The binder covers a stretch of β-sheet on the ribonuclease P protein component from Polynucleobacter, along with neighboring helices and loops rich in lysine and arginine.

Target sequence: MRAVPRVVNASLFKQQQEKDRKASNQLARSFSLSDANLIRSILAQKPSNTKHLAIHTLAGESGIALTVPKKLAKRAIDRNRIKRLMRESYRQNLLNLEGQLVVLRLRKKIGESSSGKLRERERRQIKEQLFNQVSLGK

The starting design is a helical minibinder of 73 residues: DNDDLYDRIFNETFEKFQRRIEEVERTVKDEKERRRGKREVLDEFLTFLERFVRFLDEDGDDEDLLKLYKSFQ

Predicted starting complex, target first:
């Protein structure tokens, strides 16, 4: 059996069971190898911050660690939505990130507006930030 | 400006773990032992992440943050 990427949710570290590892195996298989080498070189450079995110890579095992503190996202629905975006971004770039733990960290407060429209705009901004930093290395 | 302090401490601590991975990669020649060494650094980093999130979720102050930082220096 091939080792699967570790998915680490910081809010659930001590509750994590080892039997969740099977489901992510499918995401590891498709990618162009020449593009992977270029993207890996870009992502091995120093991490860059965006307005809402810090993205770090640490060589070792393939995996993802999601850090969405309650202090920065008070509502569970906001935390879960951001984590979903983070996981989706990672999955779309899985082969580019092979051999690296990717830490996706929320760094600024979100979800402070009561307006659904403003919160959705904030979510789209974060999605764009993830795309620029995970898929293209910028 | 508390967000900047915890962000700087996270980044500084991460850079230390990055340098430790690079040291293992540079100095350990046996592939099996190199993988083990990197995994050990990764496990320590995951312990830091767990404590960092707990610090934030428990509303820790700057003294608690500096103690956390020093624990991984």
């Amino acid at each position: 059996m091939r080792a699967v990427p570790r998915v680490v949710n910081a809010s659930l570290f001590k509750q994590q069971q080892e039997k969740d590892r099977k489901a992510s195996n499918q995401l590891a298989r498709s990618f162009s190898l020449s593009d992977a080498n270029l993207i890996r070189s870009i992502l091995a450079q120093k991490p860059s911050n965006t307005k809402h995110l810090a993205i770090h890579t640490l060589a070792g095992e393939s995996g993802i660690a999601l850090t969405v503190p309650k202090k920065l996202a008070k509502r569970a629905i906001d935390r879960n939505r951001i984590k979903r975006l983070m996981r989706e971004s990672y999955r779309q770039n899985l082969l580019n990130l092979e051999g690296q733990l990717v830490v996706l960290r929320l760094r600024k407060k979100i979800g402070e507006s009561s307006s659904g429209k403003l919160r959705e705009r904030e979510r789209r901004q974060i999605k764009e930030q993830l795309f620029n930093q995970v898929s293209l290395g910028k | 400006d508390n967000d900047d302090l915890y962000d700087r401490i996270f980044n500084e601590t991460f850079e230390k773990f990055q340098r430790r991975i690079e040291e293992v990669e540079r100095t350990v020649k046996d592939e099996k032992e190199r993988r083990r060494g990197k995994r050990e650094v990764l496990d320590e980093f995951l312990t830091f992440l767990e404590r960092f999130v707990r610090f934030l979720d428990e509303d820790g102050d700057d003294e608690d943050l500096l103690k956390l930082y020093k624990s991984f220096q």

All structures and outcomes here come from prediction, and none is a laboratory measurement. Each trial makes one substitution in the parent, the best design up to that point, and is judged against it.

## Trial 1: Phe10

What does Phe10→Pro do in the binder's first helix? Predicted binding is reduced. Phe10 lies against the target's His56 and Arg105, whereas proline reaches only Arg105, and the binder shifts. Losing the broad ring probably matters, as may proline's tendency to disrupt helices.

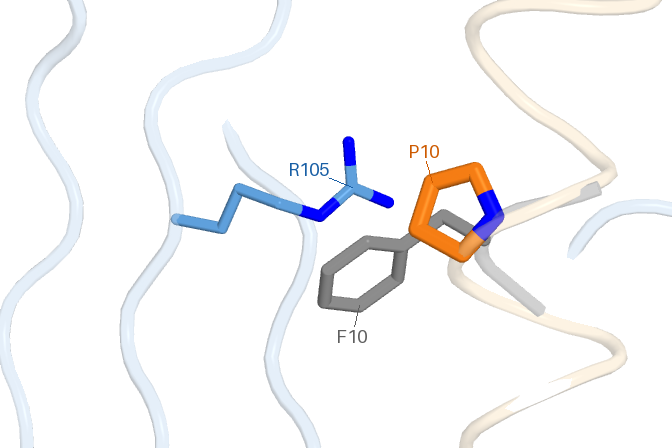
Phe10→Pro beside target Arg105, with the old side chain in gray, the new one in orange and target residues in blue. Throughout, dashed lines are the polar contacts of just the one model drawn; the discussion ignores those that don't recur across predictions.

## Trial 2: Leu42

How does Leu42→Val fare in the second helix? Predicted binding is greatly improved, and this design becomes the parent. Leucine touches the target's Glu61 and Leu101; valine meets Leu58 and Gly60 instead. The shorter side chain may let the helix settle more comfortably. Elsewhere, binder Asp3 and Tyr6 gain contact with target Lys109 and Lys71, although binder Arg39 loses its salt bridge to Glu61.

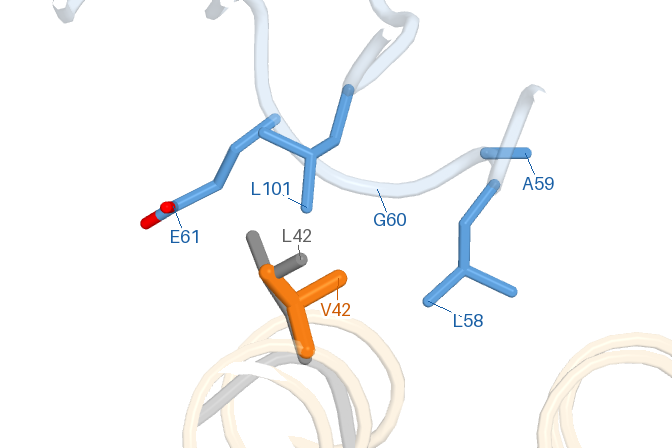
Leu42→Val with target Leu58, Gly60, Glu61 and Leu101.

## Trial 3: Leu5

What follows from Leu5→Phe in the first helix? Predicted binding is sharply reduced. Leucine rests on the target's Leu43, while phenylalanine moves to Ile42. The binder shifts, and its Asp3 and Tyr6 lose their new contacts. This hydrophobic patch seems to accommodate leucine better than a rigid ring.

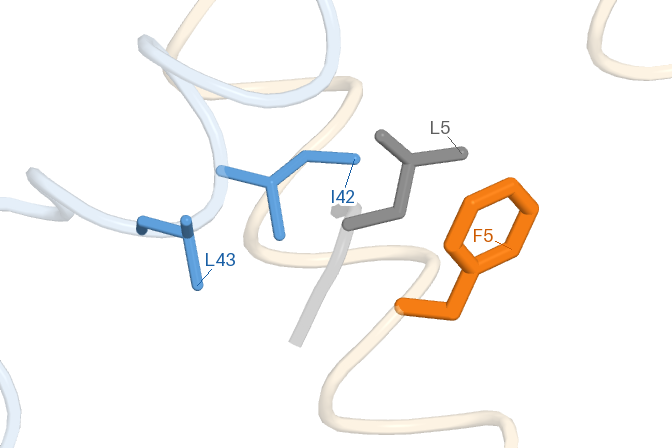
Leu5→Phe beside target Ile42 and Leu43.

## Trial 4: Ser71

Does Ser71→Leu, in the binder's third helix, make a difference? Yes, predicted binding is reduced. Neither residue makes lasting contact with the target. Binder Asp3 loses its packing against target Lys109, but the contacts offer no direct explanation.

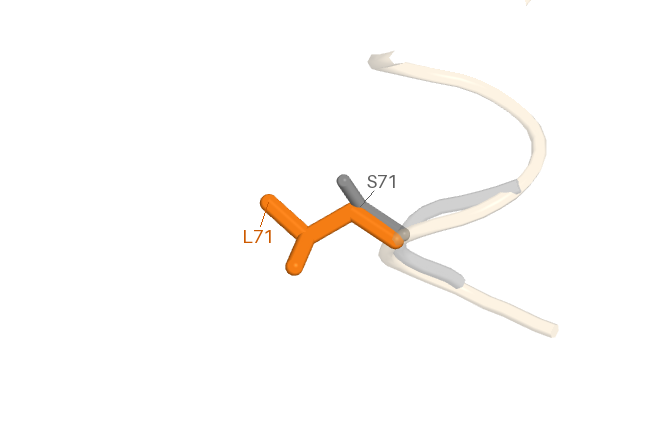
Ser71→Leu, with no target residue near enough to draw.

## Trial 5: Asp7

What happens with Asp7→Tyr in the first helix? Predicted binding is greatly reduced. Aspartate forms salt bridges with the target's Arg105 and Arg107, and with tyrosine the binder can no longer be placed reliably. A bulky, neutral ring presumably cannot replace a compact negative charge between these arginines.

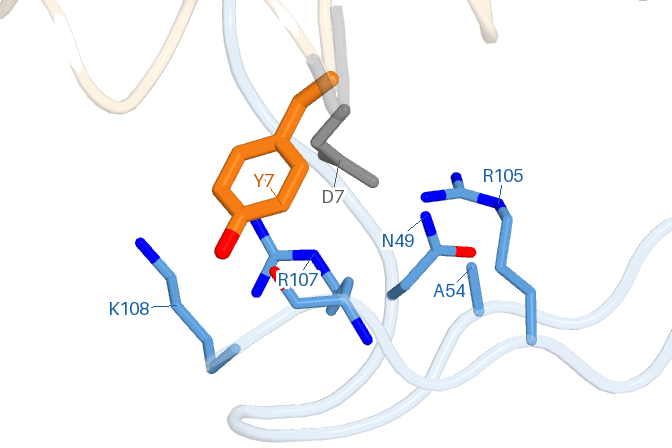
Asp7→Tyr laid onto the parent's pose, near target Arg105, Arg107 and Lys108.

## Trial 6: Glu44

How does the second helix respond to Glu44→Arg? The substitution reduces predicted binding. Neither side chain touches the target consistently, yet the binder shifts and its Val42 leaves target Leu58. Reversing the charge may be unfavorable near such a basic protein, even without direct contact.

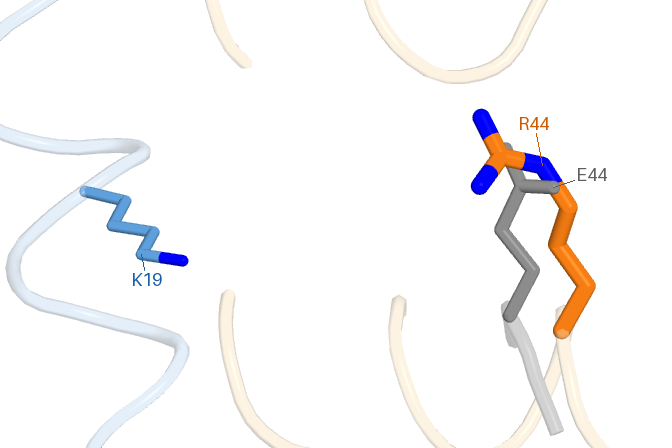
Glu44→Arg with target Lys19.

## Trial 7: Asp3

What is the effect of Asp3→Asn at the start of the first helix? Predicted binding is much reduced. Aspartate lies against the target's Lys109 and hydrogen-bonds to its backbone; asparagine only grazes Arg107 and Lys108. Binder Asp4 also loses its salt bridge to Lys108. Since the two side chains are similar in size, the missing charge is the likely cause.

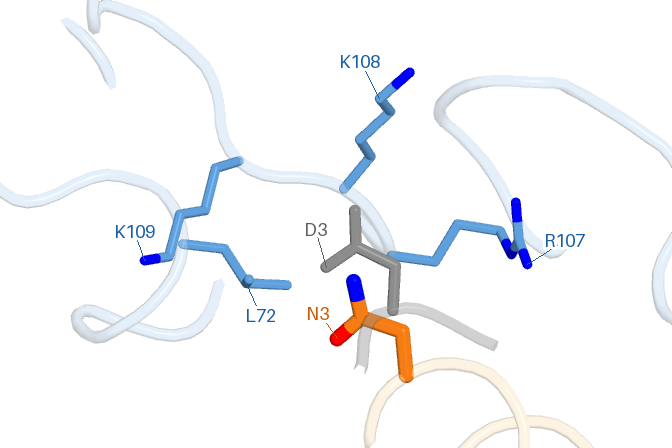
Asp3→Asn near target Arg107, Lys108 and Lys109.

## Trial 8: Glu44

And what about Glu44→Asp? Predicted binding is essentially unchanged, so the parent stays. Like glutamate, aspartate has no regular partner on the target, and contacts elsewhere are both gained and lost. Together with the arginine result, this suggests that charge matters more than length here.

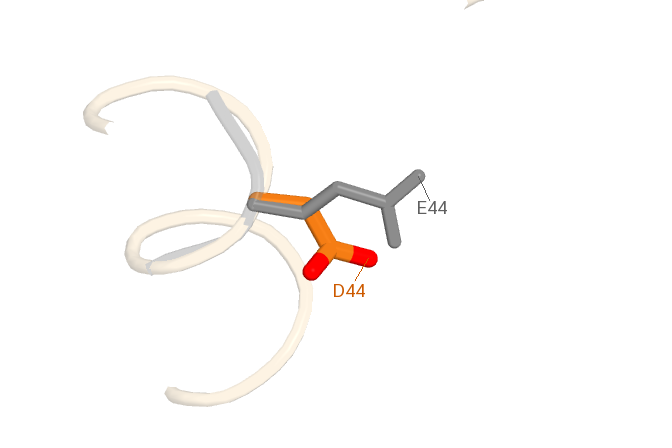
Glu44→Asp, with no target residue within drawing range.

## Trial 9: Asp3

Where does Asp3→Glu lead? Predicted binding is improved, and Glu3 joins Val42 in the parent. Glutamate keeps aspartate's contact and backbone hydrogen bond with target Lys109, and also reaches Leu72 and Lys108. The extra methylene appears to add packing while preserving the negative charge beside this basic loop. Binder Asp57 also gains a hydrogen bond to the backbone of target Lys71.

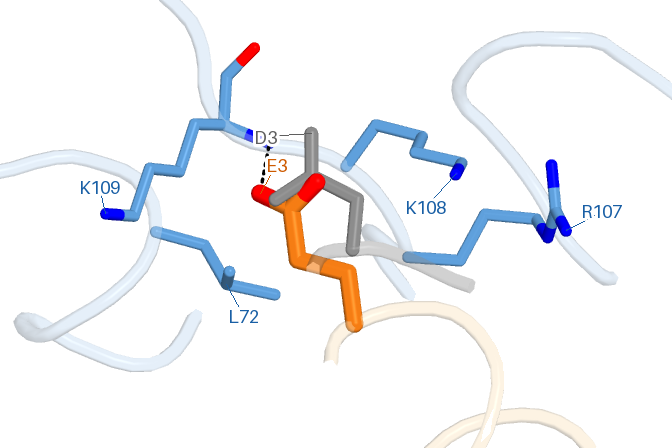
Asp3→Glu among target Leu72, Arg107, Lys108 and Lys109.

## Trial 10: Arg8

What comes of Arg8→Met in the first helix? Predicted binding is greatly reduced. Arginine lies along the target's Ile42 and Leu43 and hydrogen-bonds to the backbone of Leu43 and Gln45. Methionine keeps the packing and extends it to Gln45, Lys46 and Pro47, but cannot donate those bonds. They seem to be worth more than the wider contact.

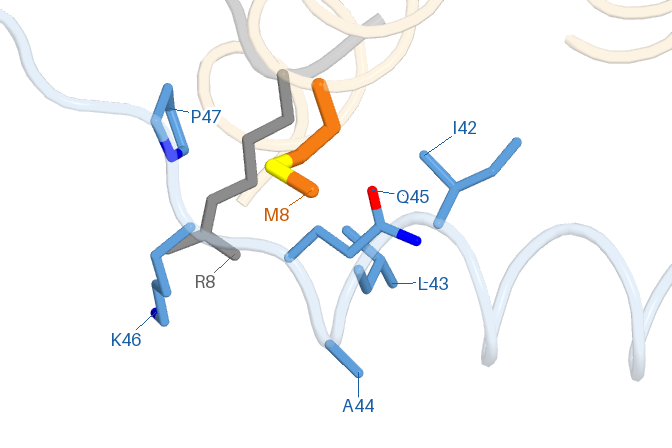
Arg8→Met beside the target segment from Ile42 to Pro47.

## Trial 11: Glu63

Does Glu63→Ser alter things in the third helix? Predicted binding is about the same, and the substitution is not kept. Glutamate touches the target's Arg29, while serine touches Phe31. The exchange suggests that neither contact is decisive.

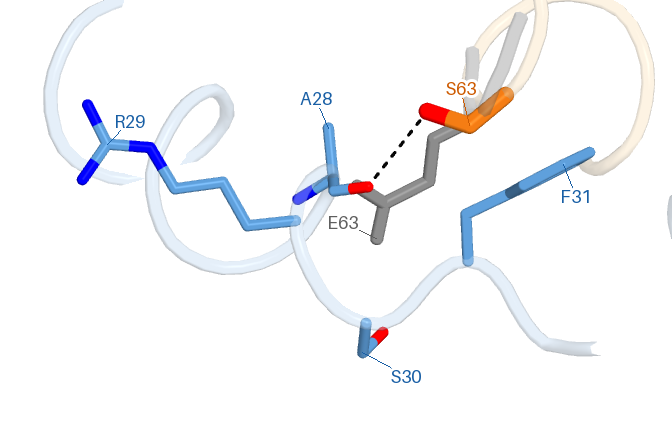
Glu63→Ser near target Arg29 and Phe31.

## Trial 12: Glu3

How does Glu3→Tyr compare with the parent? Its predicted binding is reduced. Tyrosine still meets the target's Leu72 and Lys109, but gives up the Lys108 contact and the hydrogen bond to Lys109's backbone. As with asparagine, a neutral side chain appears less suited to this loop than an acid.

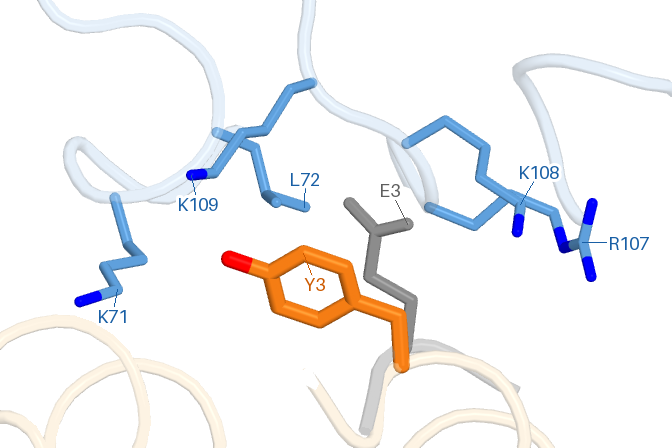
Glu3→Tyr with target Leu72, Lys108 and Lys109.

## Trial 13: Phe10

What does Phe10→Asn bring? Predicted binding is severely reduced. The ring that covers target His56 and Arg105 is gone, and the modelled placement of the binder becomes uncertain. A small polar amide probably offers too little surface for these flat side chains.

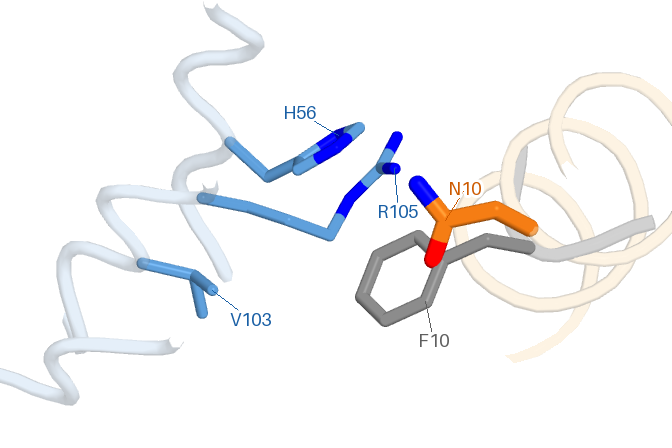
Phe10→Asn laid onto the parent's pose, beside target His56, Val103 and Arg105.

## Trial 14: Asp59

What happens when Asp59→Trp is made in the loop after the second helix? Predicted binding is reduced. Aspartate forms a salt bridge with the target's Lys71, whereas tryptophan merely leans on that lysine. The charge pair appears to be the more useful interaction.

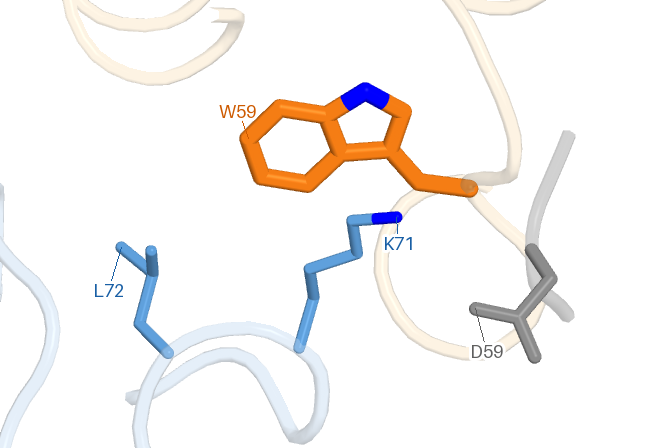
Asp59→Trp beside target Lys71 and Leu72.

## Trial 15: Phe10

How does Phe10→Leu turn out? Predicted binding is greatly reduced. With leucine replacing the ring on target His56 and Arg105, no dependable binding position emerges. Hydrophobicity alone seems insufficient, and all three replacements point to a need for a flat aromatic face. The contacts do not explain why proline cost less.

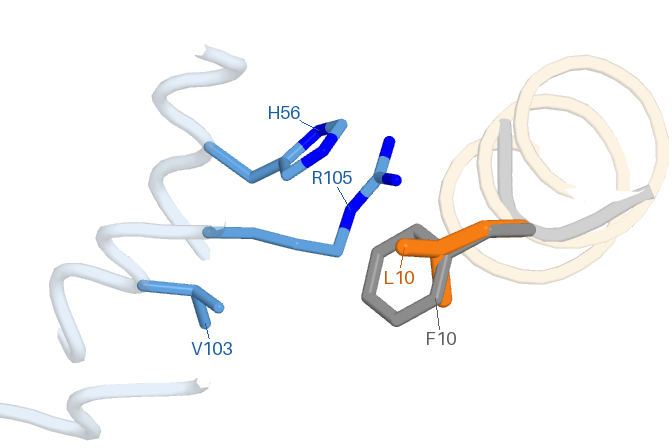
Phe10→Leu laid onto the parent's pose, with target His56, Val103 and Arg105.

## Trial 16: Arg35

What does Arg35→Tyr change in the second helix? It leaves predicted binding much reduced. Arginine has no persistent target contact, tyrosine just brushes the target's Gly60, and the binder shifts. The ring may crowd that loop, but so light a contact does not account for the size of the loss.

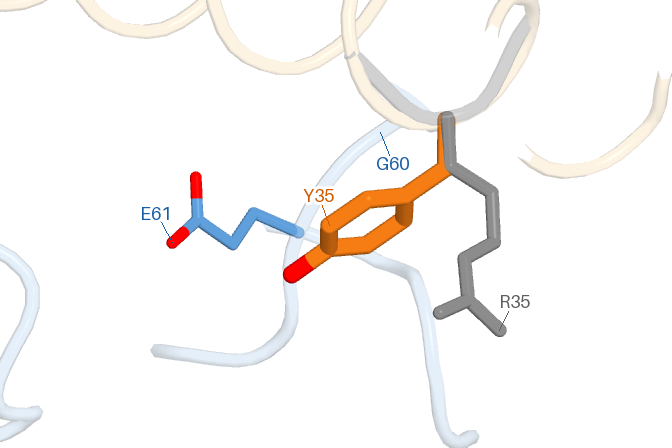
Arg35→Tyr near target Gly60 and Glu61.

## Trial 17: Asp61

What is the result of Asp61→Trp, in the loop before the third helix? Predicted binding is effectively unchanged, and the parent is retained. Aspartate's salt bridge to target Arg29 gives way to a glancing contact with Lys22. That bridge seems dispensable, though new contacts from binder Arg8 to Pro47 and from binder Leu49 to Ala10 may compensate.

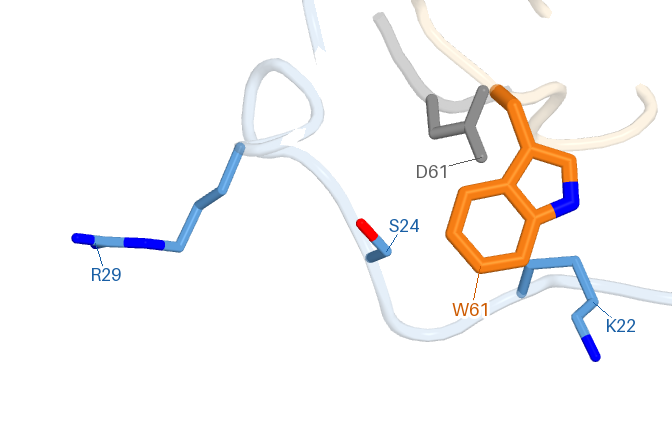
Asp61→Trp with target Lys22, Ser24 and Arg29.

## What this target wants

The best design carries Leu42→Val and Asp3→Glu. Its predicted binding is greatly improved over the start, and its interface is modelled with confidence.

Final sequence: DNEDLYDRIFNETFEKFQRRIEEVERTVKDEKERRRGKREVVDEFLTFLERFVRFLDEDGDDEDLLKLYKSFQ

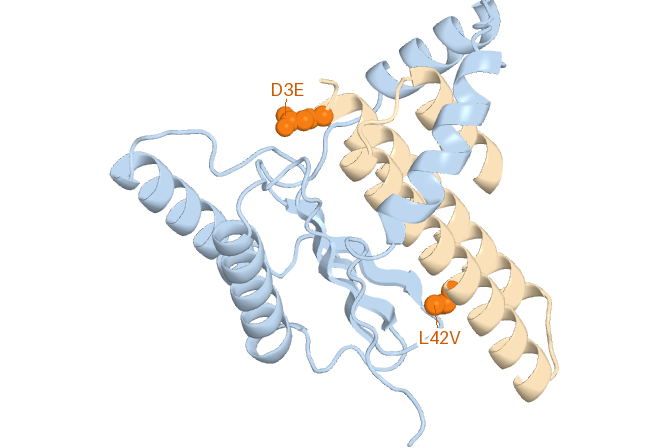
The final complex, with the target in pale blue, the binder in pale orange and the substituted side chains, Glu3 and Val42, as orange spheres.

The predictions favor a closely fitted hydrophobic center bordered by acidic side chains. The binder's first helix carries much of the interface. It needs an aromatic ring at position 10 against target His56 and Arg105, and does best with leucine at 5 and arginine at 8, where the target offers Ile42, Leu43 and exposed backbone. In the second helix, valine is preferred to leucine at 42, beside target Gly60. Binder Phe14, Ile21 and Phe45 also cover target Leu58, though their importance is untested.

Around this center, the favored acids are Asp7 against target Arg105 and Arg107, Glu3 along Lys108 and Lys109, and Asp59 against Lys71. Either acid serves at binder position 44, while 61 and 63, which face target Arg29, tolerate the substitutions tried.

The predictions argue against neutralizing positions 3, 7 or 59, making 44 positive, or trading Arg8's hydrogen bonds for packing. They also disfavor phenylalanine at 5, tyrosine at 35 and leucine at 71, the last two showing that even a position without steady target contact can affect predicted binding.